# Designing a nanobody against coenzyme PQQ synthesis protein D: worked problems

The target is coenzyme PQQ synthesis protein D from Thioclava sp. SK-1, and the binder is a nanobody.

Target sequence: MIAGADIPVVPRGVRVHWDRVREGWVLLGPERAITLDPIAHAIMTEIDGARSFDQIVAALAEKYQAPAAEIAKDSAGFLTALLNRRFLETAR

Starting nanobody, numbered sequentially along the chain: QVQLQESGGGLVQAGGSLRLSCAASGNTSSLGPMGWYRQAPGKEREFVAAIMRAGPAHYADSVKGRFTISRDNAKNTVYLQMNSLKPEDTAVYYCASNHYAYWGQGTQVTVSS

Here is the predicted structure of the unmutated complex.
Amino acid sequence: MIAGADIPVVPRGVRVHWDRVREGWVLLGPERAITLDPIAHAIMTEIDGARSFDQIVAALAEKYQAPAAEIAKDSAGFLTALLNRRFLETAR
Amino acid sequence: QVQLQESGGGLVQAGGSLRLSCAASGNTSSLGPMGWYRQAPGKEREFVAAIMRAGPAHYADSVKGRFTISRDNAKNTVYLQMNSLKPEDTAVYYCASNHYAYWGQGTQVTVSS
Repeated sequence: MIAGADIPVVPRGVRVHWDRVREGWVLLGPERAITLDPIAHAIMTEIDGARSFDQIVAALAEKYQAPAAEIAKDSAGFLTALLNRRFLETAR
Repeated sequence: QVQLQESGGGLVQAGGSLRLSCAASGNTSSLGPMGWYRQAPGKEREFVAAIMRAGPAHYADSVKGRFTISRDNAKNTVYLQMNSLKPEDTAVYYCASNHYAYWGQGTQVTVSS
């Protein structure tokens, strides 16, 4: 499970990409891609390799005018799955 | 480990309304975002609407202003209120949760002119 102090980083060889054919966002890795719904894409745009998960949640909570605790629940499962699948890493 | 069950589809005349429901069961304590997708015959599945556990919703441009997504976290149920329906809204509508991790079986919506 991603921790609040973890700093997520998009690893080398992974990028967020607009798929013109499917008209949707994807997360491209070296051998496969993951489709990003608009909520997943919004979370990915906050990942900069510098902010912690808590800071990303705070930014999303401000953006959406919503409780940080609920934003964390919407985000944690997604980012944890990306960590397990090596589409995301943590600094430190 | 989450099952999604859609209901509320059917046949409706253009300009009419329908309300879809999607009830989640199983291990629902980990539910995050929920949403709706649709697939018309001969076309790829496309995004319709999604709603965060926190409340914010997102809509495809083609349905904005006509469709409203809502959720009841206590019942683990998401709803899609579809107003001002058009023939191009005809499709199988699928419920999905947790960023495509879980999908329902679909419910047919047919809008006649």

All structures and binding outcomes here are computed, not measured, so experiments could disagree with them.

## Trial 1: Pro56Leu

Problem: Position 56 lies in CDR2 of the nanobody. What happens when its proline gives way to leucine, a larger and more flexible apolar side chain?

Solution: With Pro56Leu, computed binding goes far down, and the parent sequence stays as it is. In the parent, Pro56 rests against the target's Tyr64. Leu56 cannot be placed reliably in the model, so its contacts are unknown. The change keeps the side chain apolar, so losing greasy character is not an obvious cause, and the reason stays open.

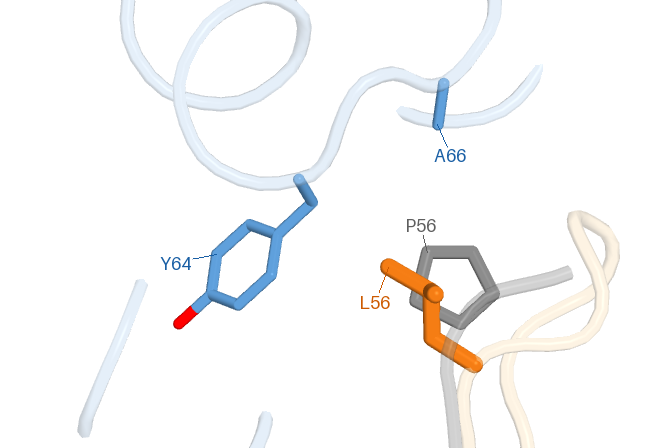
Close-up of Pro56Leu with target residues Tyr64 and Ala66; the old side chain is gray, the new one orange and the target's residues blue. Throughout, dashed lines are the polar contacts of just the one model drawn; the description keeps to bonds found in a majority of the models.

## Trial 2: Tyr100Arg

Problem: Position 100 is in CDR3. The substitution trades an aromatic tyrosine for a long, positively charged arginine. Does the interface gain or lose?

Solution: Computed binding goes up with Tyr100Arg, which is carried forward into the parent sequence. The contacts alone would not suggest this. Tyr100 touches the target's Thr35, Leu36 and Asp37, whereas Arg100 keeps only Thr35. A positive charge in an area that includes Asp37 may be welcome, but no salt bridge appears in this model, so the gain is not really explained.

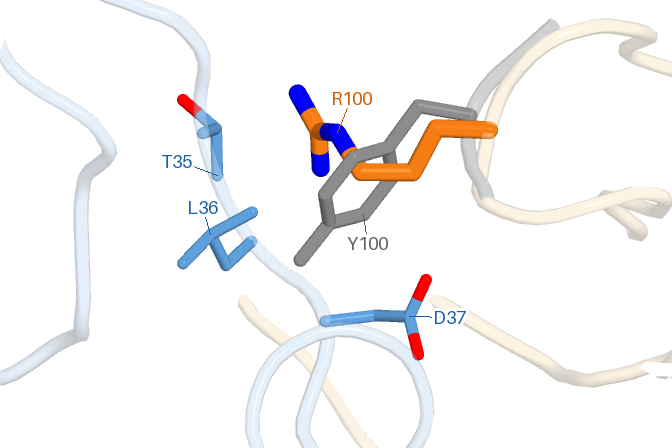
Close-up of Tyr100Arg with target residues Thr35, Leu36 and Asp37.

## Trial 3: Gly32Pro

Problem: Gly32 sits in CDR1, next to Pro33. Glycine has no side chain; proline adds a compact ring. Is the extra bulk useful here?

Solution: Computed binding goes far down, so Gly32Pro is dropped. Gly32 makes only marginal contact with the target's Lys73 and Asp74, while Pro32 presses against both. The local contact therefore improves as the prediction worsens. The contacts do not explain the loss, and the trial shows that added contact is no guarantee of a better design.

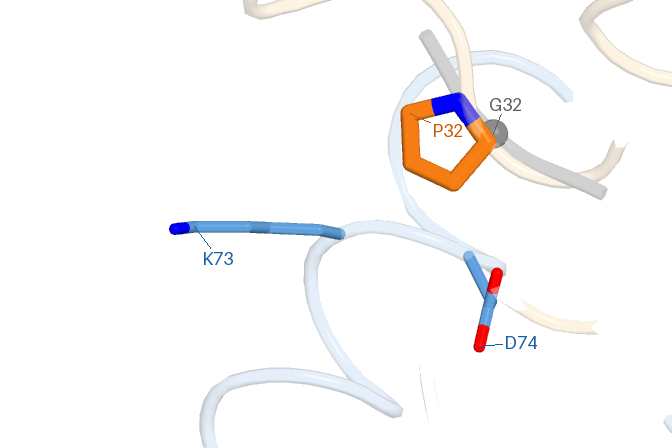
Close-up of Gly32Pro with target residues Lys73 and Asp74.

## Trial 4: Pro33Gln

Problem: Pro33, also in CDR1, is replaced by glutamine, which is longer, flexible and polar. Can a side chain rich in hydrogen-bonding groups do better than a small apolar ring?

Solution: It does not: computed binding goes down, and proline stays. Pro33 packs against the target's Ile39 and Asp74. Gln33 loses that packing, and what it gains is a hydrogen bond from its backbone, not its side chain, to Asp74. Nearby, Arg53 gives up its own backbone hydrogen bond to Asp74, while His99 gains one to the same residue. A likely reason is that a polar side chain is a poor substitute for an apolar one beside Ile39.

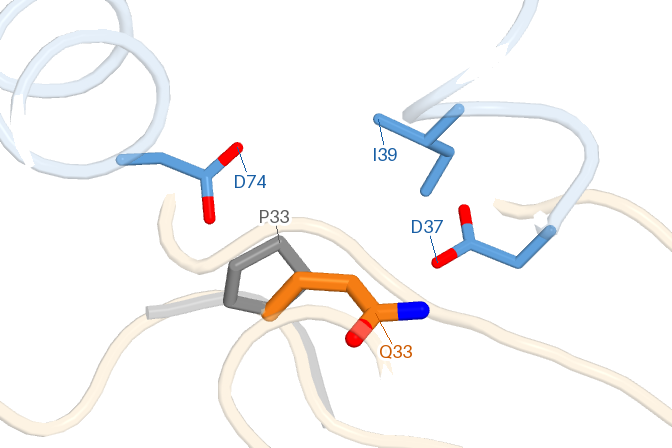
Close-up of Pro33Gln with target residues Asp37, Ile39 and Asp74.

## Trial 5: Met52Trp

Problem: Met52 is in CDR2. The substitution swaps a slender, flexible apolar side chain for the largest aromatic one. Is there room for it?

Solution: Computed binding goes up, and Met52Trp joins Tyr100Arg in the parent sequence. Met52 lies against the target's Ile39, Tyr64 and Asp74. Trp52 keeps all three and adds Ile43 and Ile71. The broad aromatic surface probably suits this largely apolar patch. Some neighbors pay for it, since Ala54 loses its contact with Ile71 and its backbone hydrogen bond to Asp74, but the overall prediction still improves.

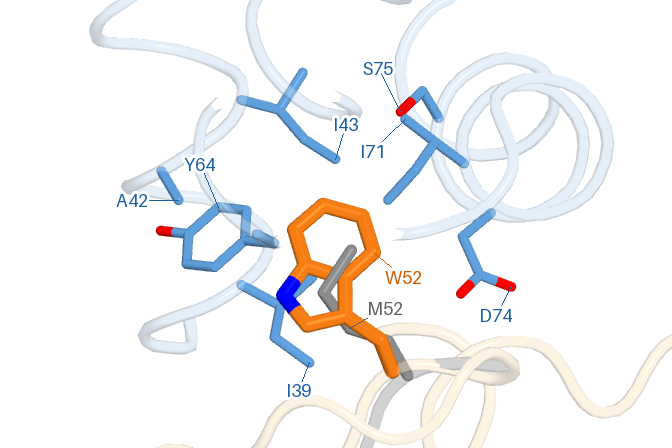
Close-up of Met52Trp with target residues Ile39, Ala42, Ile43, Tyr64, Ile71, Asp74 and Ser75.

## Trial 6: Pro33Thr, Ala50Leu and Arg100Thr

Problem: Three substitutions arrive together: Pro33Thr in CDR1, Ala50Leu in CDR2 and Arg100Thr in CDR3. One side chain becomes polar, one grows, and one loses its charge. What is the net effect?

Solution: Computed binding goes far down, and none of the three is kept. Thr33 forms hydrogen bonds to the target's Asp74 through both side chain and backbone, but drops the packing of Pro33 on Ile39 and Asp74. Leu50 keeps Ala50's contact with Ile39 and adds Asp37. Thr100 has only a faint touch on Thr35, which Arg100 packs against. The binder also shifts on the target, and Arg53 loses its salt bridge with Glu70. With three changes at once, the blame cannot be divided.

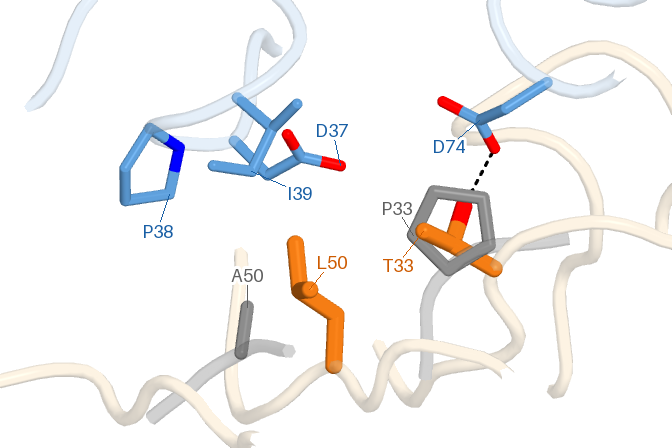
Close-up of Pro33Thr and Ala50Leu with target residues Asp37, Pro38, Ile39 and Asp74.

## Trial 7: Pro33Asn

Problem: Position 33 is tested again, this time alone and with asparagine, a polar side chain shorter than glutamine. Does the smaller size make polarity acceptable?

Solution: Computed binding goes down once more, and the parent sequence keeps Pro33. Asn33 still packs on the target's Ile39 but no longer on Asp74, to which its backbone now forms a hydrogen bond. As with glutamine, that bond seems not to repay the exchange of an apolar side chain for a polar one.

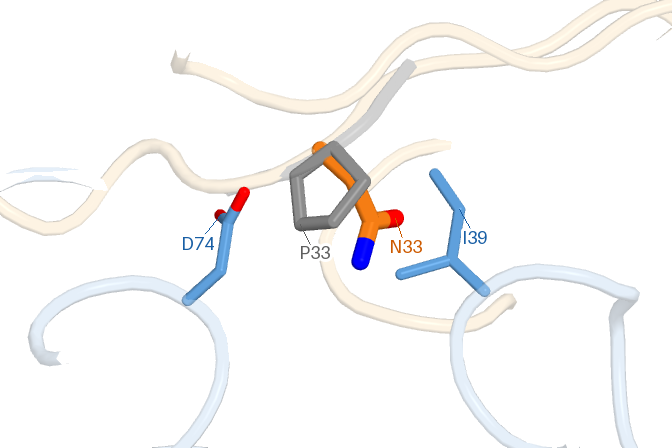
Close-up of Pro33Asn with target residues Ile39 and Asp74.

## Trial 8: Pro33His, Ile51Trp and Trp52Tyr

Problem: This trial combines Pro33His in CDR1 with Ile51Trp and Trp52Tyr in CDR2. Bulk moves from position 52 to its neighbor, and an aromatic ring that can carry charge enters at 33. Does the rearranged surface still fit?

Solution: The prediction says no, as computed binding goes far down. In the parent sequence, Trp52 covers the target's Ile39, Ile43, Tyr64, Ile71 and Asp74, Pro33 packs on Ile39 and Asp74, and Ile51 only grazes Ile39. None of the three new side chains can be positioned with confidence, so there are no new contacts to compare, and the trial cannot say which substitution does the harm.

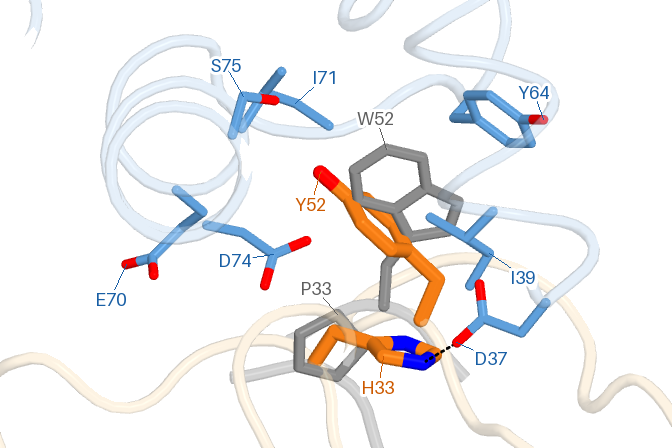
Close-up of Trp52Tyr and Pro33His with target residues Asp37, Ile39, Tyr64, Glu70, Ile71, Asp74 and Ser75.

## Trial 9: Ala101Gln

Problem: Ala101 is in CDR3, beside Arg100. Glutamine is much longer and polar. Can it reach out and find a partner?

Solution: Computed binding stays about level, and Ala101 is retained. Neither alanine nor glutamine makes a steady contact with the target. The simplest inference is that this side chain lies outside the working interface, so its size and polarity matter little.

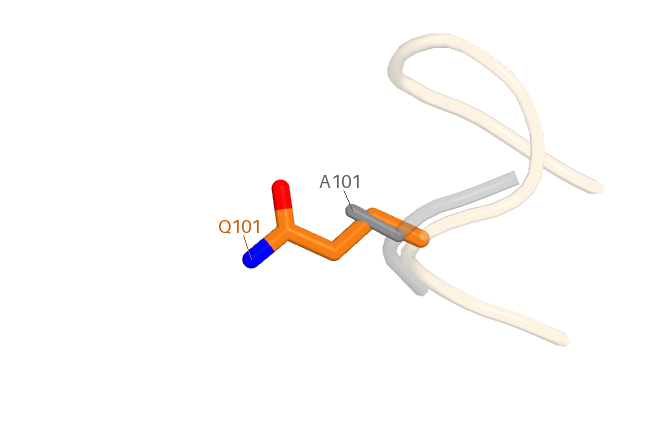
Close-up of Ala101Gln, with no target residue close enough to be drawn.

## Trial 10: Ala50Ser

Problem: In CDR2, Ala50 becomes serine, a change of similar size that adds a polar hydroxyl group. Is the difference felt?

Solution: Hardly, for computed binding is essentially unchanged and the parent sequence stands. Ala50 packs on the target's Ile39; Ser50 has only light contact with Ile39 and Pro38. Both side chains are small, which may be why so little changes.

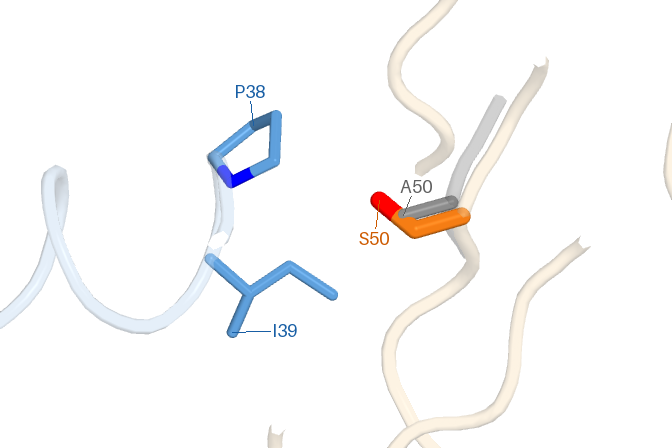
Close-up of Ala50Ser with target residues Pro38 and Ile39.

## Trial 11: Arg53Glu

Problem: Arg53, in CDR2, is replaced by glutamate, reversing the charge from positive to negative. How does the target respond?

Solution: Computed binding goes far down, and Arg53 remains. In the parent, Arg53 forms salt bridges with the target's Glu70 and Asp74. Glu53 instead brings its negative charge close to those same two acidic residues. It does gain a salt bridge with Lys73, and the backbone hydrogen bond to Asp74 survives. Repulsion from two acids probably outweighs attraction to one lysine.

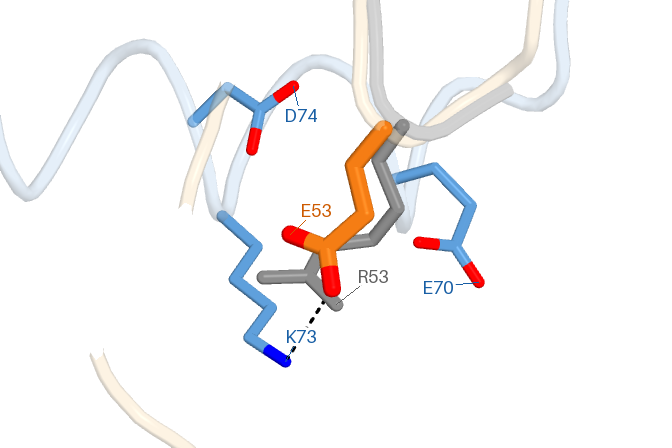
Close-up of Arg53Glu with target residues Glu70, Lys73 and Asp74.

## Trial 12: Ala50Ile, Ile51Val and His99Phe

Problem: Three substitutions come together: Ala50Ile and Ile51Val in CDR2, and His99Phe in CDR3. Position 50 grows, 51 shrinks slightly, and 99 exchanges a polar ring for an apolar one. Does the set help?

Solution: Computed binding goes up, and all three substitutions enter the parent sequence, alongside Arg100 and Trp52. Ile50 keeps Ala50's contact with the target's Ile39 and adds Asp37 and Pro38. Val51, like Ile51, merely brushes Ile39. Phe99 gives up His99's hydrogen bond to Asp37, keeps Ile39, Ala40 and Phe78, and adds Ile43 and Asp74. More apolar surface against apolar residues is a plausible reason, but the trial does not separate the three contributions.

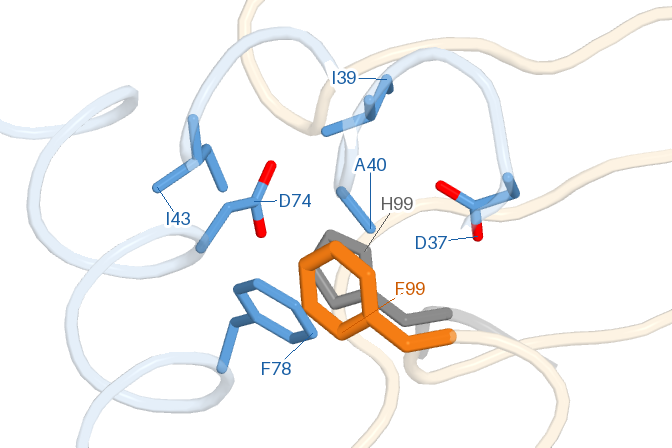
Close-up of His99Phe with target residues Asp37, Ile39, Ala40, Ile43, Asp74 and Phe78.

## Trial 13: Pro33Met, Ile50Met and Phe99Trp

Problem: Pro33Met, Ile50Met and Phe99Trp are made at once, in CDR1, CDR2 and CDR3. All the new side chains are largely apolar, and two are flexible. Is apolar character enough?

Solution: Not in this combination: computed binding goes far down. Met33 barely reaches the target's Ile39 and loses Asp74, while Met50 keeps Pro38 and Ile39 but not Asp37. Trp99 leaves Ala40, Asp74 and Phe78 for Leu60, Tyr64 and Ile71. The binder settles in a different pose, so the larger ring may not fit where Phe99 does, though the trial cannot isolate it.

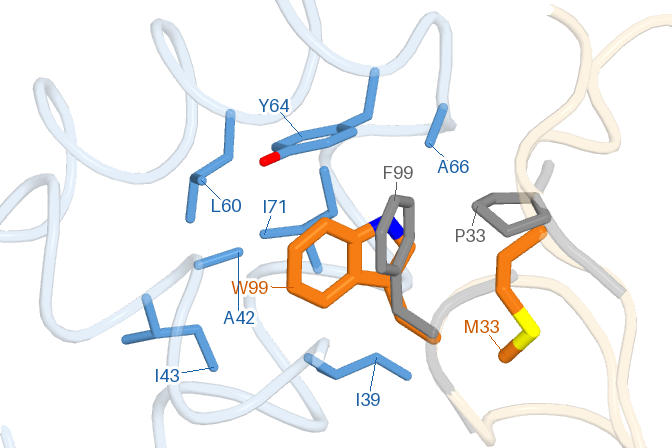
Close-up of Phe99Trp and Pro33Met, with the old binder laid onto the new pose and target residues Ile39, Ala42, Ile43, Leu60, Tyr64, Ala66 and Ile71.

## Trial 14: Pro33Arg, Trp52Phe and Arg100Tyr

Problem: Here Pro33Arg adds a positive charge in CDR1, Trp52Phe trims an aromatic ring in CDR2, and Arg100Tyr restores the starting residue in CDR3. Can new charge pairing offset the other changes?

Solution: Computed binding goes far down, and the parent sequence is unchanged. Arg33 does form salt bridges with the target's Asp37 and Asp74. Phe52, however, loses Ile39, Ile43 and Asp74, and Tyr100 regains Leu36 and Asp37 without rescuing the prediction. The pose shifts, and the framework's Glu44 loses its salt bridge with the target's Arg22. The causes remain entangled.

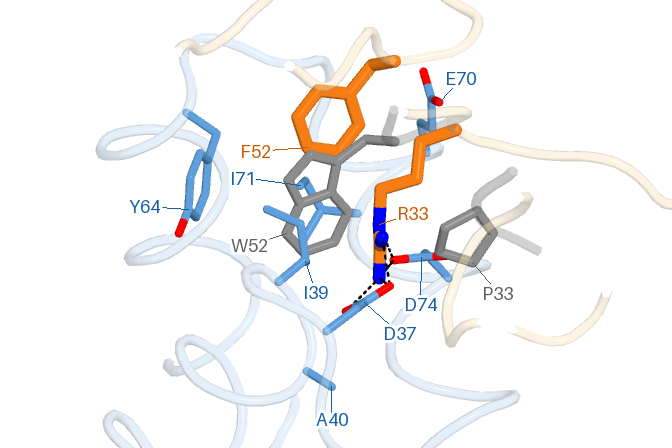
Close-up of Trp52Phe and Pro33Arg with target residues Asp37, Ile39, Ala40, Tyr64, Glu70, Ile71 and Asp74.

## Trial 15: Trp52Tyr

Problem: Trp52Tyr is now made alone. Tyrosine is still aromatic, but smaller, and it carries a hydroxyl group. Will any aromatic ring do at this CDR2 position?

Solution: Apparently not, as computed binding goes far down. Trp52 spans the target's Ile39, Ile43, Tyr64, Ile71 and Asp74, whereas Tyr52 has no dependable position in the model. Its smaller, more polar ring may cover this patch less well, but without a trustworthy pose that is only a guess.

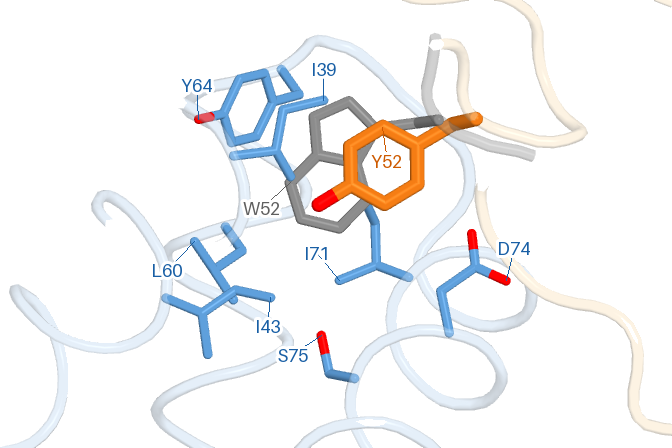
Close-up of Trp52Tyr with target residues Ile39, Ile43, Leu60, Tyr64, Ile71, Asp74 and Ser75.

## Trial 16: Pro33Asn

Problem: Pro33Asn returns, now in a parent sequence that also carries Ile50, Val51 and Phe99. Does the new setting change the answer?

Solution: Computed binding goes far down, a larger drop than in the earlier setting. Asn33 keeps the packing on the target's Ile39 and Asp74 and adds hydrogen bonds to Asp74 from both backbone and side chain. Arg100 even gains a salt bridge with Asp37. Against that, Arg53 loses its salt bridge with Asp74, Pro56 loses Ala66, and His58 loses Ile39. These scattered losses may contribute, but the contacts do not fully account for the size of the drop.

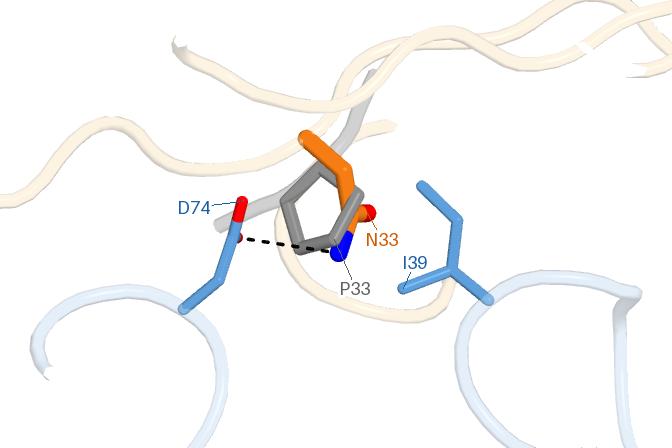
Close-up of Pro33Asn with target residues Ile39 and Asp74.

## The final design

The best design is the parent sequence left after the last trial. It carries Ala50Ile, Ile51Val, Met52Trp, His99Phe and Tyr100Arg, and its computed binding is far above that of the starting nanobody.

Final nanobody sequence: QVQLQESGGGLVQAGGSLRLSCAASGNTSSLGPMGWYRQAPGKEREFVAIVWRAGPAHYADSVKGRFTISRDNAKNTVYLQMNSLKPEDTAVYYCASNFRAYWGQGTQVTVSS

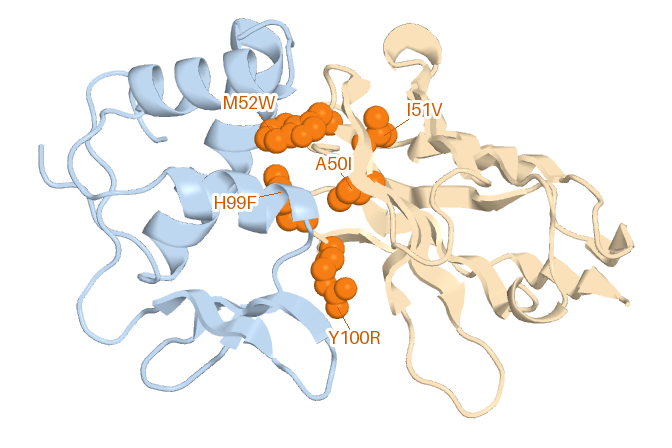
The whole final complex, with the target pale blue, the binder pale orange and the side chains that differ from the start shown as orange spheres.

## What this target wants from a binder

The predictions favor apolar, well-filled contact with the target's Ile39, Ile43, Tyr64 and Ile71. Trp52 is central: it improves on methionine, and tyrosine alone is much worse. Ile50 and Phe99 appear to extend this surface, though they arrived together with Val51 and their separate shares are unknown.

Position 33 favors proline. Glutamine and asparagine each lower the prediction on their own, even when they add hydrogen bonds to Asp74, and every combination that replaces this proline also fares worse. Gly32 and Pro56 are best left alone, on the evidence of one substitution each.

Position 53 calls for a positive charge facing Glu70 and Asp74; a negative one there should be avoided. Arg100 is favored over the starting tyrosine, for reasons the contacts leave unclear. Position 101 seems indifferent.

The broader lesson is to judge the whole interface: a new hydrogen bond, salt bridge or packing contact can accompany a worse prediction.